Side-chain replacements in a nanobody against a bacterial acyl carrier protein

The starting design was a 119-residue nanobody (VHH), modelled against a patch of helix and loop on a bacterial acyl carrier protein.

Target sequence: MTDTTVGRVSEVVAHVLELDVRTLDADTRLFGALPELDSLAVLELIAALEDRFGFVFDPDDVSGDAFESIGTLAALVDSRL

Starting design: QVQLQESGGGLVQAGGSLRLSCAASERILFKATVGWYRQAPGKEREFVATIDPLDGTDYADSVKGRFTISRDNAKNTVYLQMNSLKPEDTAVYYCAALLYRGGRTYEYWGQGTQVTVSS

Here is the predicted structure of the unmutated complex.
Amino acid sequence: MTDTTVGRVSEVVAHVLELDVRTLDADTRLFGALPELDSLAVLELIAALEDRFGFVFDPDDVSGDAFESIGTLAALVDSRL
Amino acid sequence: QVQLQESGGGLVQAGGSLRLSCAASERILFKATVGWYRQAPGKEREFVATIDPLDGTDYADSVKGRFTISRDNAKNTVYLQMNSLKPEDTAVYYCAALLYRGGRTYEYWGQGTQVTVSS
Repeated sequence: MTDTTVGRVSEVVAHVLELDVRTLDADTRLFGALPELDSLAVLELIAALEDRFGFVFDPDDVSGDAFESIGTLAALVDSRL
Repeated sequence: QVQLQESGGGLVQAGGSLRLSCAASERILFKATVGWYRQAPGKEREFVATIDPLDGTDYADSVKGRFTISRDNAKNTVYLQMNSLKPEDTAVYYCAALLYRGGRTYEYWGQGTQVTVSS
């Protein structure tokens, strides 16, 4: 479910970026909007999503568009489940 | 085991250009931070440029405006375009990839490619 996936992605994002999960929702902007999402955090986030959801990103999945918001990232995760 | 292979080095006149390539044995560069480093004889290895999975880039001051790092995910290859080359750019250039797996970072290095810039 998209709502369930948004919640689970939000938990992963909050953990990696050390943010309060209660401040996150599908409209929360990520790439280009959060200074916490630096080059190392990107690596950590990719790995954390793969571990949490049990899939492996394809090259086409890893993009600024896919990482634009929690909602776009959750939609990508749903498409791989 | 991830293996990186550099290519594209050679001898070039000052003011010339070269493009270096870094290819990986596994399809992992799209989710790695990939960098170029160089080492001249008798000098310490120095940072040149990096690119992250979302195309964030960083450059050493000495190469800004002259060098461009890029990635082609379809070819599993990272490039360093070097323009306006100077004799001071003469060095062995190494590709390195930083991966995050199982809660840890791992570094992988290529064997290097020689770039020689003559006056």

Nothing was tested at the bench, and every structure and effect on binding described here was computed. Residues are numbered sequentially along each chain, not by an antibody convention.

In the binder's CDR1, F30 lay against target F57, D58, P59 and V62, while K31 touched target I46 and formed a salt bridge with E50. In CDR2, D52 hydrogen-bonded to target S39, P53 rested on target V42, L43 and I46, and L54 sat among target F31, V42, V62, S63 and F67. From CDR3, L98 met target L43, and Y100 covered target L43, E44 and A47. Framework residue N73 touched target P59. Each mutant was made from the best design so far, the incumbent, and compared with it.

1. L54F put an aromatic ring in place of the leucine lodged among target F31, V42, V62, S63 and F67. What L54F did to predicted binding was weaken it, and the starting design stayed the incumbent. The phenylalanine kept most of those neighbours but lost S63, and binder D52 came away from target S39. The larger ring probably fitted less well and displaced the loop.

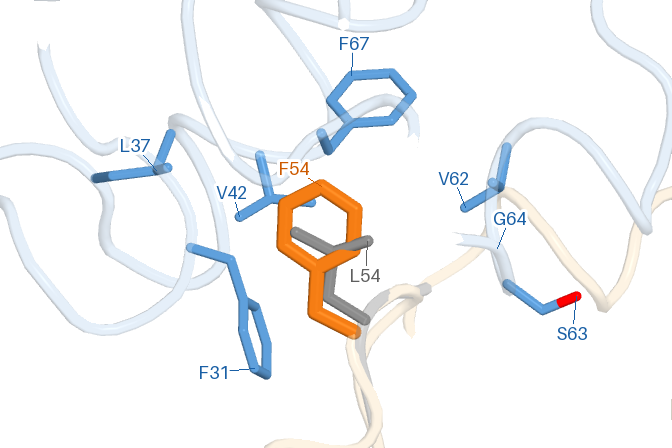
L54F, with the old side chain in gray, the new one in orange, and target residues including F31, V42, V62 and F67 in blue. Each close-up shows one of several predicted models, with close polar atoms joined by dashes; only those that persist from model to model count as bonds in the text.

2. D52E lengthened the acidic side chain that touched and hydrogen-bonded to target S39. Relative to the incumbent, this mutant improved computed binding, and it was carried forward. The glutamate still lay against S39 but no longer made the hydrogen bond, so the contacts did not explain the gain.

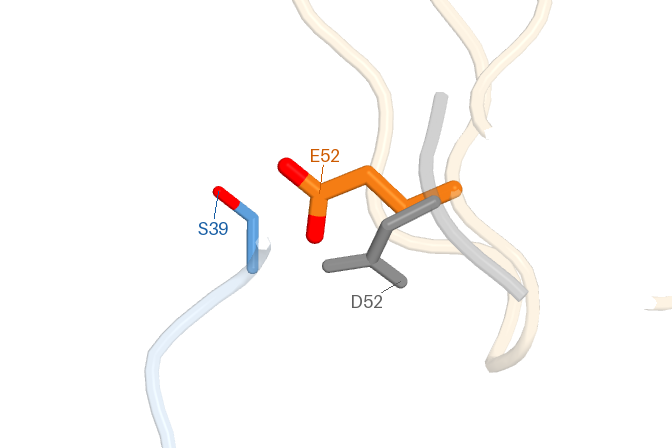
The binder's D52E replacement beside target S39.

3. K31G removed the lysine that leaned on target I46 and paired with target E50. The binder with K31G was predicted to underperform the incumbent by a wide margin and was dropped. It could not be placed reliably on the target. Loss of the charge pair, loss of nonpolar contact and the extra backbone freedom of glycine may each have contributed.

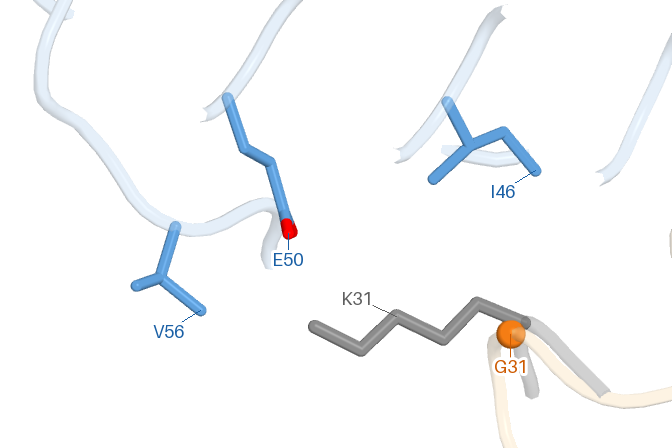
K31G laid onto the earlier design's pose, with target I46, E50 and V56.

4. L54S put a small polar residue where leucine met target F31, V42, V62, S63 and F67. Its modelled effect on binding was to weaken it severely, so leucine stayed. No trustworthy arrangement of the complex emerged. Taken with L54F, this suggested that the largely hydrophobic patch needed a nonpolar side chain of about leucine's size and shape.

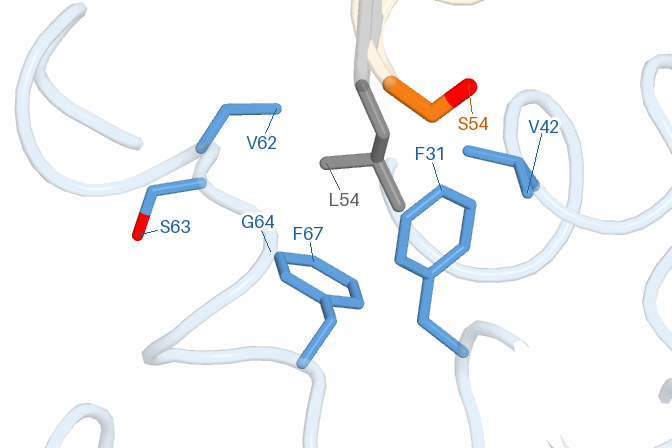
L54S superimposed on the earlier design's pose, among target F31, V42, V62, S63 and F67.

5. G56A added a methyl group at a CDR2 position that had no lasting contact with the target. What this mutant did to predicted binding was essentially nothing, and it was not kept. Alanine made no regular contact either, presumably because it was too short to reach.

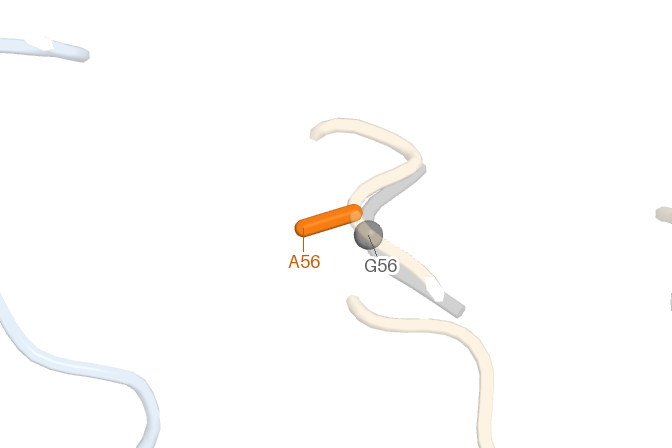
G56A on the binder, with no target residue near enough to be drawn.

6. Y100K exchanged the tyrosine lying across target L43, E44 and A47 for lysine. The binder with Y100K fell short of the incumbent in computed binding, and tyrosine was retained. Lysine still touched L43 and E44 and formed a salt bridge with the latter, but it lost A47. In this background, the new charge pair apparently did not make up for the ring's broad surface.

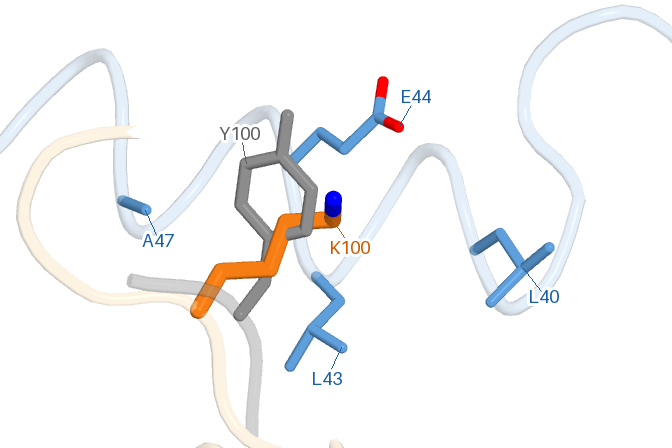
Y100K alongside target L40, L43, E44 and A47.

7. T33I replaced a CDR1 threonine that only grazed target L43. What T33I did to modelled binding was strengthen it, and the incumbent now carried both D52E and T33I. Isoleucine settled against target S39 and L43, while binder E52 gained a hydrogen bond to S39 and binder L98 eased away from L43. Trading a hydroxyl for a larger hydrocarbon group plausibly gave the target's leucine a better partner.

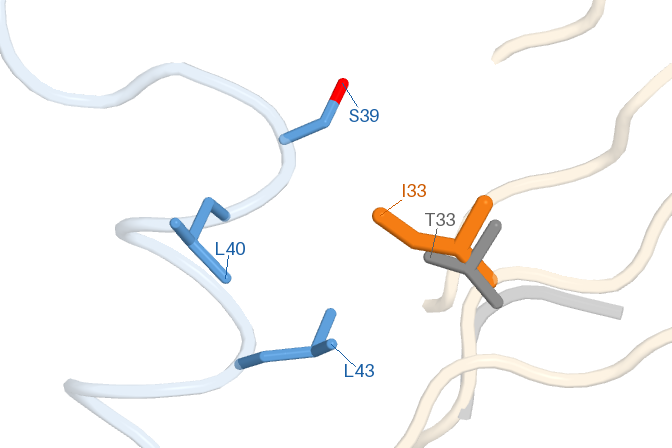
T33I facing target S39, L40 and L43.

8. F30Y added a hydroxyl to the ring resting on target F57, D58, P59 and V62. Compared with the incumbent, the mutant made little difference to predicted binding, so phenylalanine remained. Tyrosine preserved those contacts and added a hydrogen bond to the backbone of target F57. The shared ring probably did most of the work, since a new hydrogen bond often only replaces one made with water.

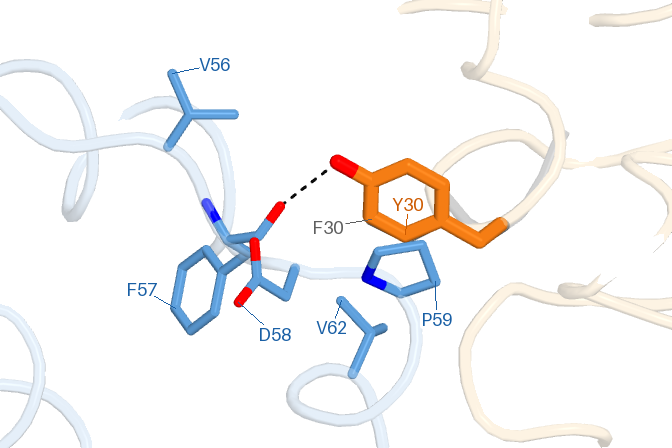
F30Y against target F57, D58, P59 and V62.

9. R101A cut back a CDR3 arginine that had no consistent partner on the target. The binder with R101A was predicted to match the incumbent and was not adopted. Alanine also stayed clear of the target, which suggested that this side chain contributed little to the interface.

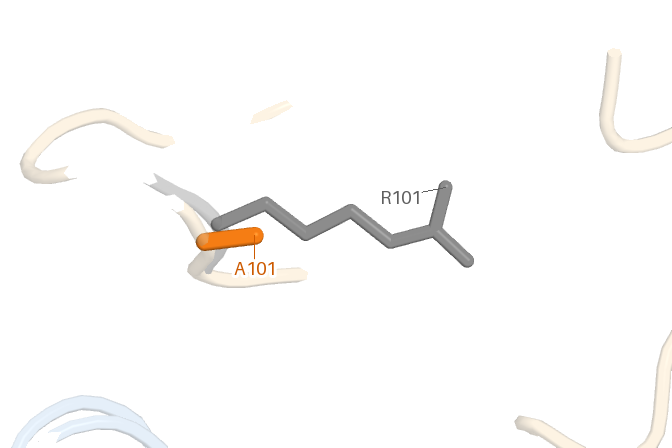
R101A on the binder, with no target residue within drawing distance.

10. E52D, G56I and L98I were made together. Beforehand, binder E52 touched and hydrogen-bonded to target S39, G56 had no regular partner, and L98 only brushed target L43. Their joint effect on computed binding was to strengthen it, giving a new incumbent with I33, I56, I98 and the original D52. Aspartate kept the bond to S39, I56 reached target F31, and I98 remained at the fringe of L43. The added hydrophobic contact may have helped, but the gain could not be assigned to any one replacement.

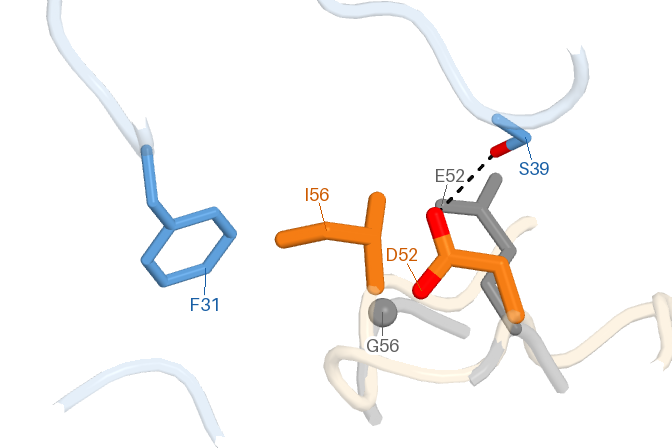
E52D and G56I with target F31 and S39.

11. R27G removed a CDR1 arginine that lay against target P59. What the mutant did to predicted binding, relative to the incumbent, was next to nothing, and arginine stayed. Glycine held no contact with the target. The arginine's contact therefore seemed dispensable, perhaps because binder F30 and N73 also covered that proline.

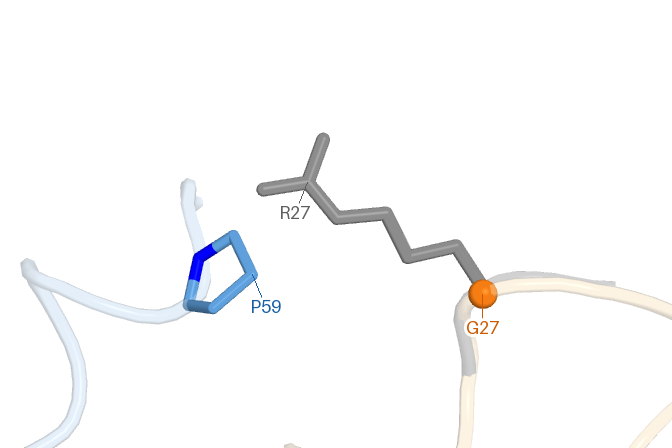
R27G near target P59.

12. I33V, D52N and P53V changed a cluster of residues: binder I33 touched target S39 and L43, D52 hydrogen-bonded to S39, and P53 sat on target V42, L43 and I46. This binder was modelled as binding far less well than the incumbent and was set aside. V33 and N52 kept their predecessors' contacts, but V53 met target V62 in place of I46, and binder K31 also lost I46. Removing the rigid proline may have reshaped CDR2, although the smaller side chain at 33 or the lost charge at 52 could also have mattered.

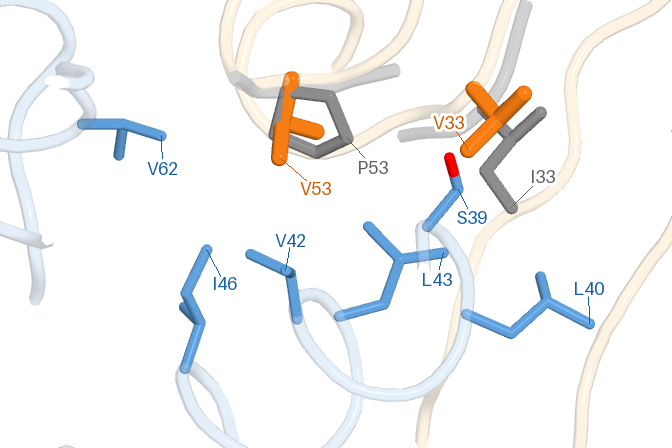
P53V and I33V among target S39, V42, L43, I46 and V62.

13. Y100K was made again, now in an incumbent carrying I33, D52, I56 and I98, where the tyrosine still spanned target L43, E44 and A47. What it did to predicted binding this time was leave it about as it was, and tyrosine was kept. As before, lysine touched L43 and E44, formed a salt bridge with E44 and lost A47. These contacts did not explain the different outcome, though an interface better supported elsewhere may have depended less on the ring.

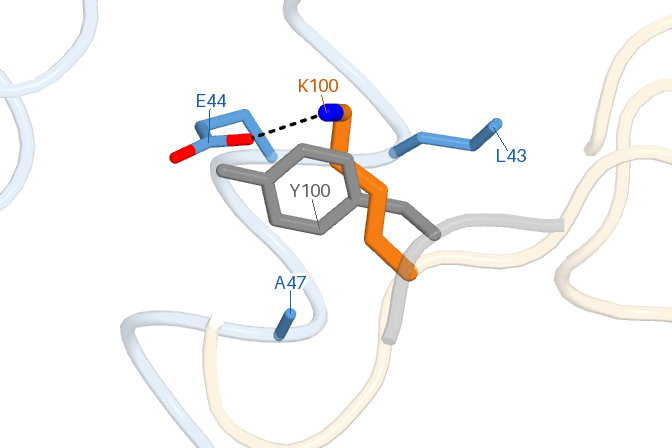
Y100K next to target L43, E44 and A47.

14. I33L moved the branch point of the side chain that met target S39 and L43. Set against the incumbent, the mutant left computed binding essentially unchanged and was not carried forward. Leucine kept L43 but lost S39, while binder I98 closed in on L43. Nonpolar cover for that target leucine appeared to matter more than which isomer supplied it.

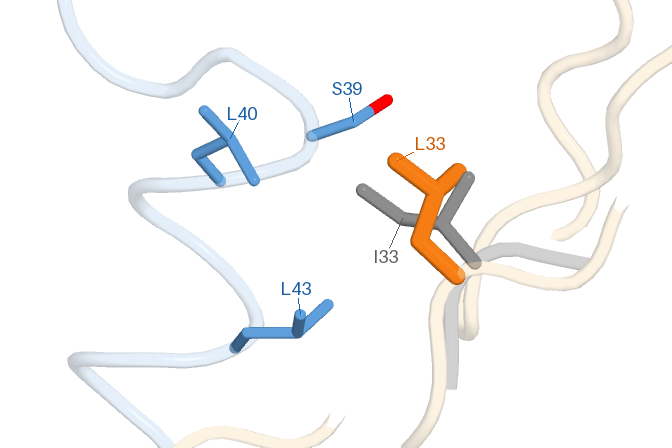
I33L beside target S39, L40 and L43.

15. I56A shortened the isoleucine that reached target F31. The binder with I56A was level with the incumbent in modelled binding, and isoleucine remained. Alanine no longer held any target contact. This argued against the F31 contact being the sole source of the gain in mutant 10.

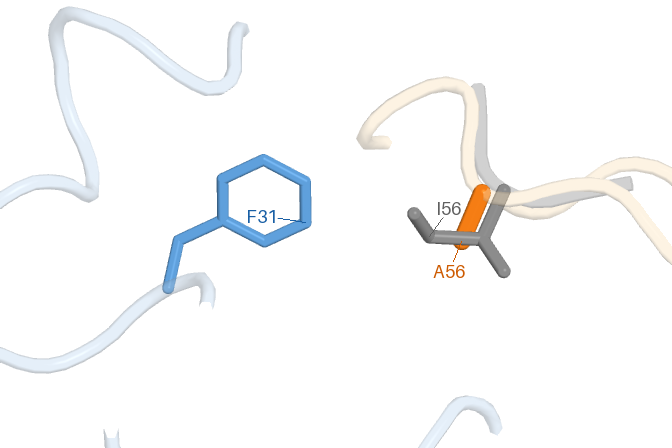
I56A shown with target F31.

16. R27N, F30D and D52E came as a set. In the incumbent, R27 touched target P59, F30 lay on target F57, D58, P59 and V62, and D52 hydrogen-bonded to target S39. What the set did to predicted binding was weaken it greatly, and it was discarded. No dependable binding geometry was found. F30D was the likeliest cause, since it swapped a ring for a negative charge near target D58, whereas position 27 had tolerated glycine and D52E had once helped. No mutant tested F30D alone, however.

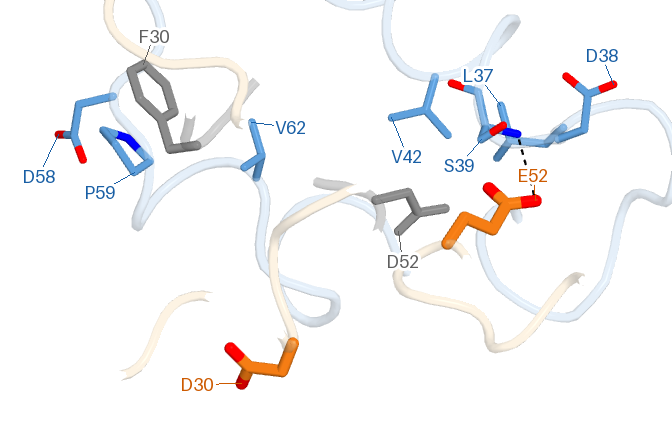
D52E and F30D with target residues including D38, S39, D58, P59 and V62.

17. I56L substituted an isomer for the isoleucine in contact with target F31. The mutant's computed effect on binding, relative to the incumbent, was negligible, and it was not retained. Leucine left F31 and only skimmed target S39. As with alanine, the position seemed tolerant of losing its contact.

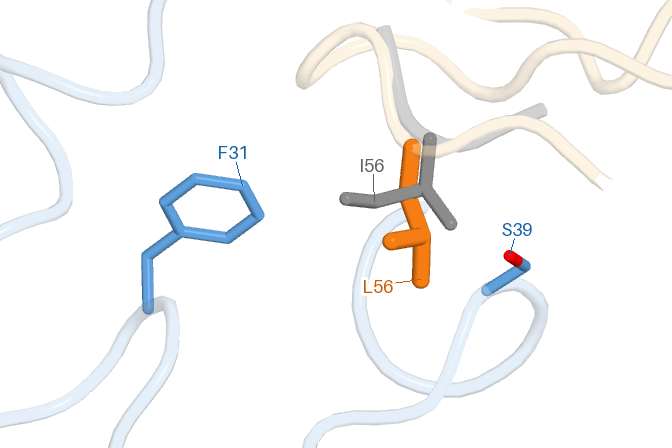
I56L near target F31 and S39.

18. L99I altered a CDR3 leucine that made only glancing contact with target L43. The binder with L99I was expected to bind about as well as the incumbent, which stayed in place. Isoleucine's contact with L43 was just as marginal, so the change in branching probably had little to act on.

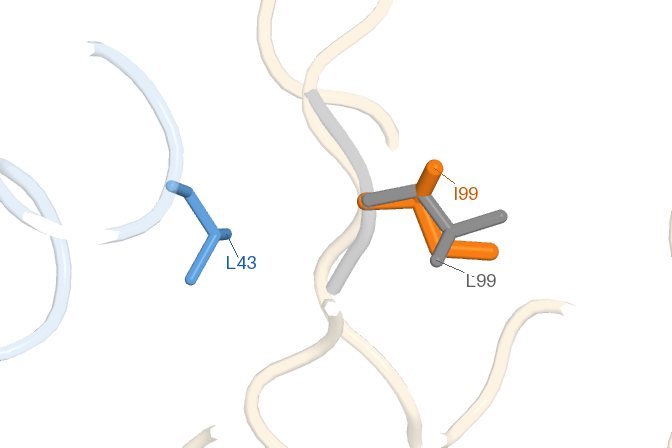
L99I with target L43.

The best design overall was mutant 10, which differed from the start by T33I, G56I and L98I. D52E had been carried for a time and then reversed. This design was predicted to bind far better than the starting one, and its interface was modelled with confidence.

Final design: QVQLQESGGGLVQAGGSLRLSCAASERILFKAIVGWYRQAPGKEREFVATIDPLDITDYADSVKGRFTISRDNAKNTVYLQMNSLKPEDTAVYYCAAILYRGGRTYEYWGQGTQVTVSS

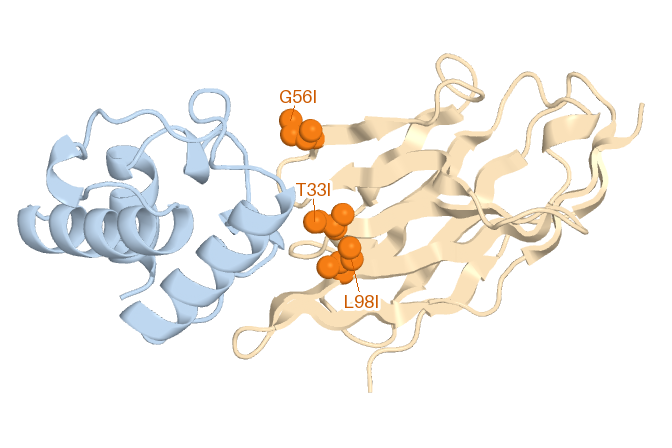
The whole final complex, with the target in pale blue, the binder in pale orange, and the side chains that differ from the start as orange spheres.

For this target, the predictions favored close nonpolar cover of the surface around V42, L43, I46 and V62, with polar partners at its edges. At binder position 54 they favored leucine over both a larger ring and a small polar group. Position 30 did equally well with phenylalanine or tyrosine, and position 31 did far better with a lysine that reached target E50 than with glycine. Position 33 was best served by isoleucine or leucine against target L43. Proline at 53 and an acidic residue at 52, beside target S39, were present in every incumbent, although neither requirement was isolated. Tyrosine was the safer choice at 100, because lysine matched it in only one background.

Binder positions 27, 56, 99 and 101 tolerated the single replacements tried, and an extra hydrogen bond or salt bridge did not guarantee better predicted binding. The predictions argued most clearly against stripping the side chain from K31 or making L54 small and polar. With less certainty, since these changes came in combinations, they also argued against putting an acid at 30 or disturbing the cluster of I33, D52 and P53.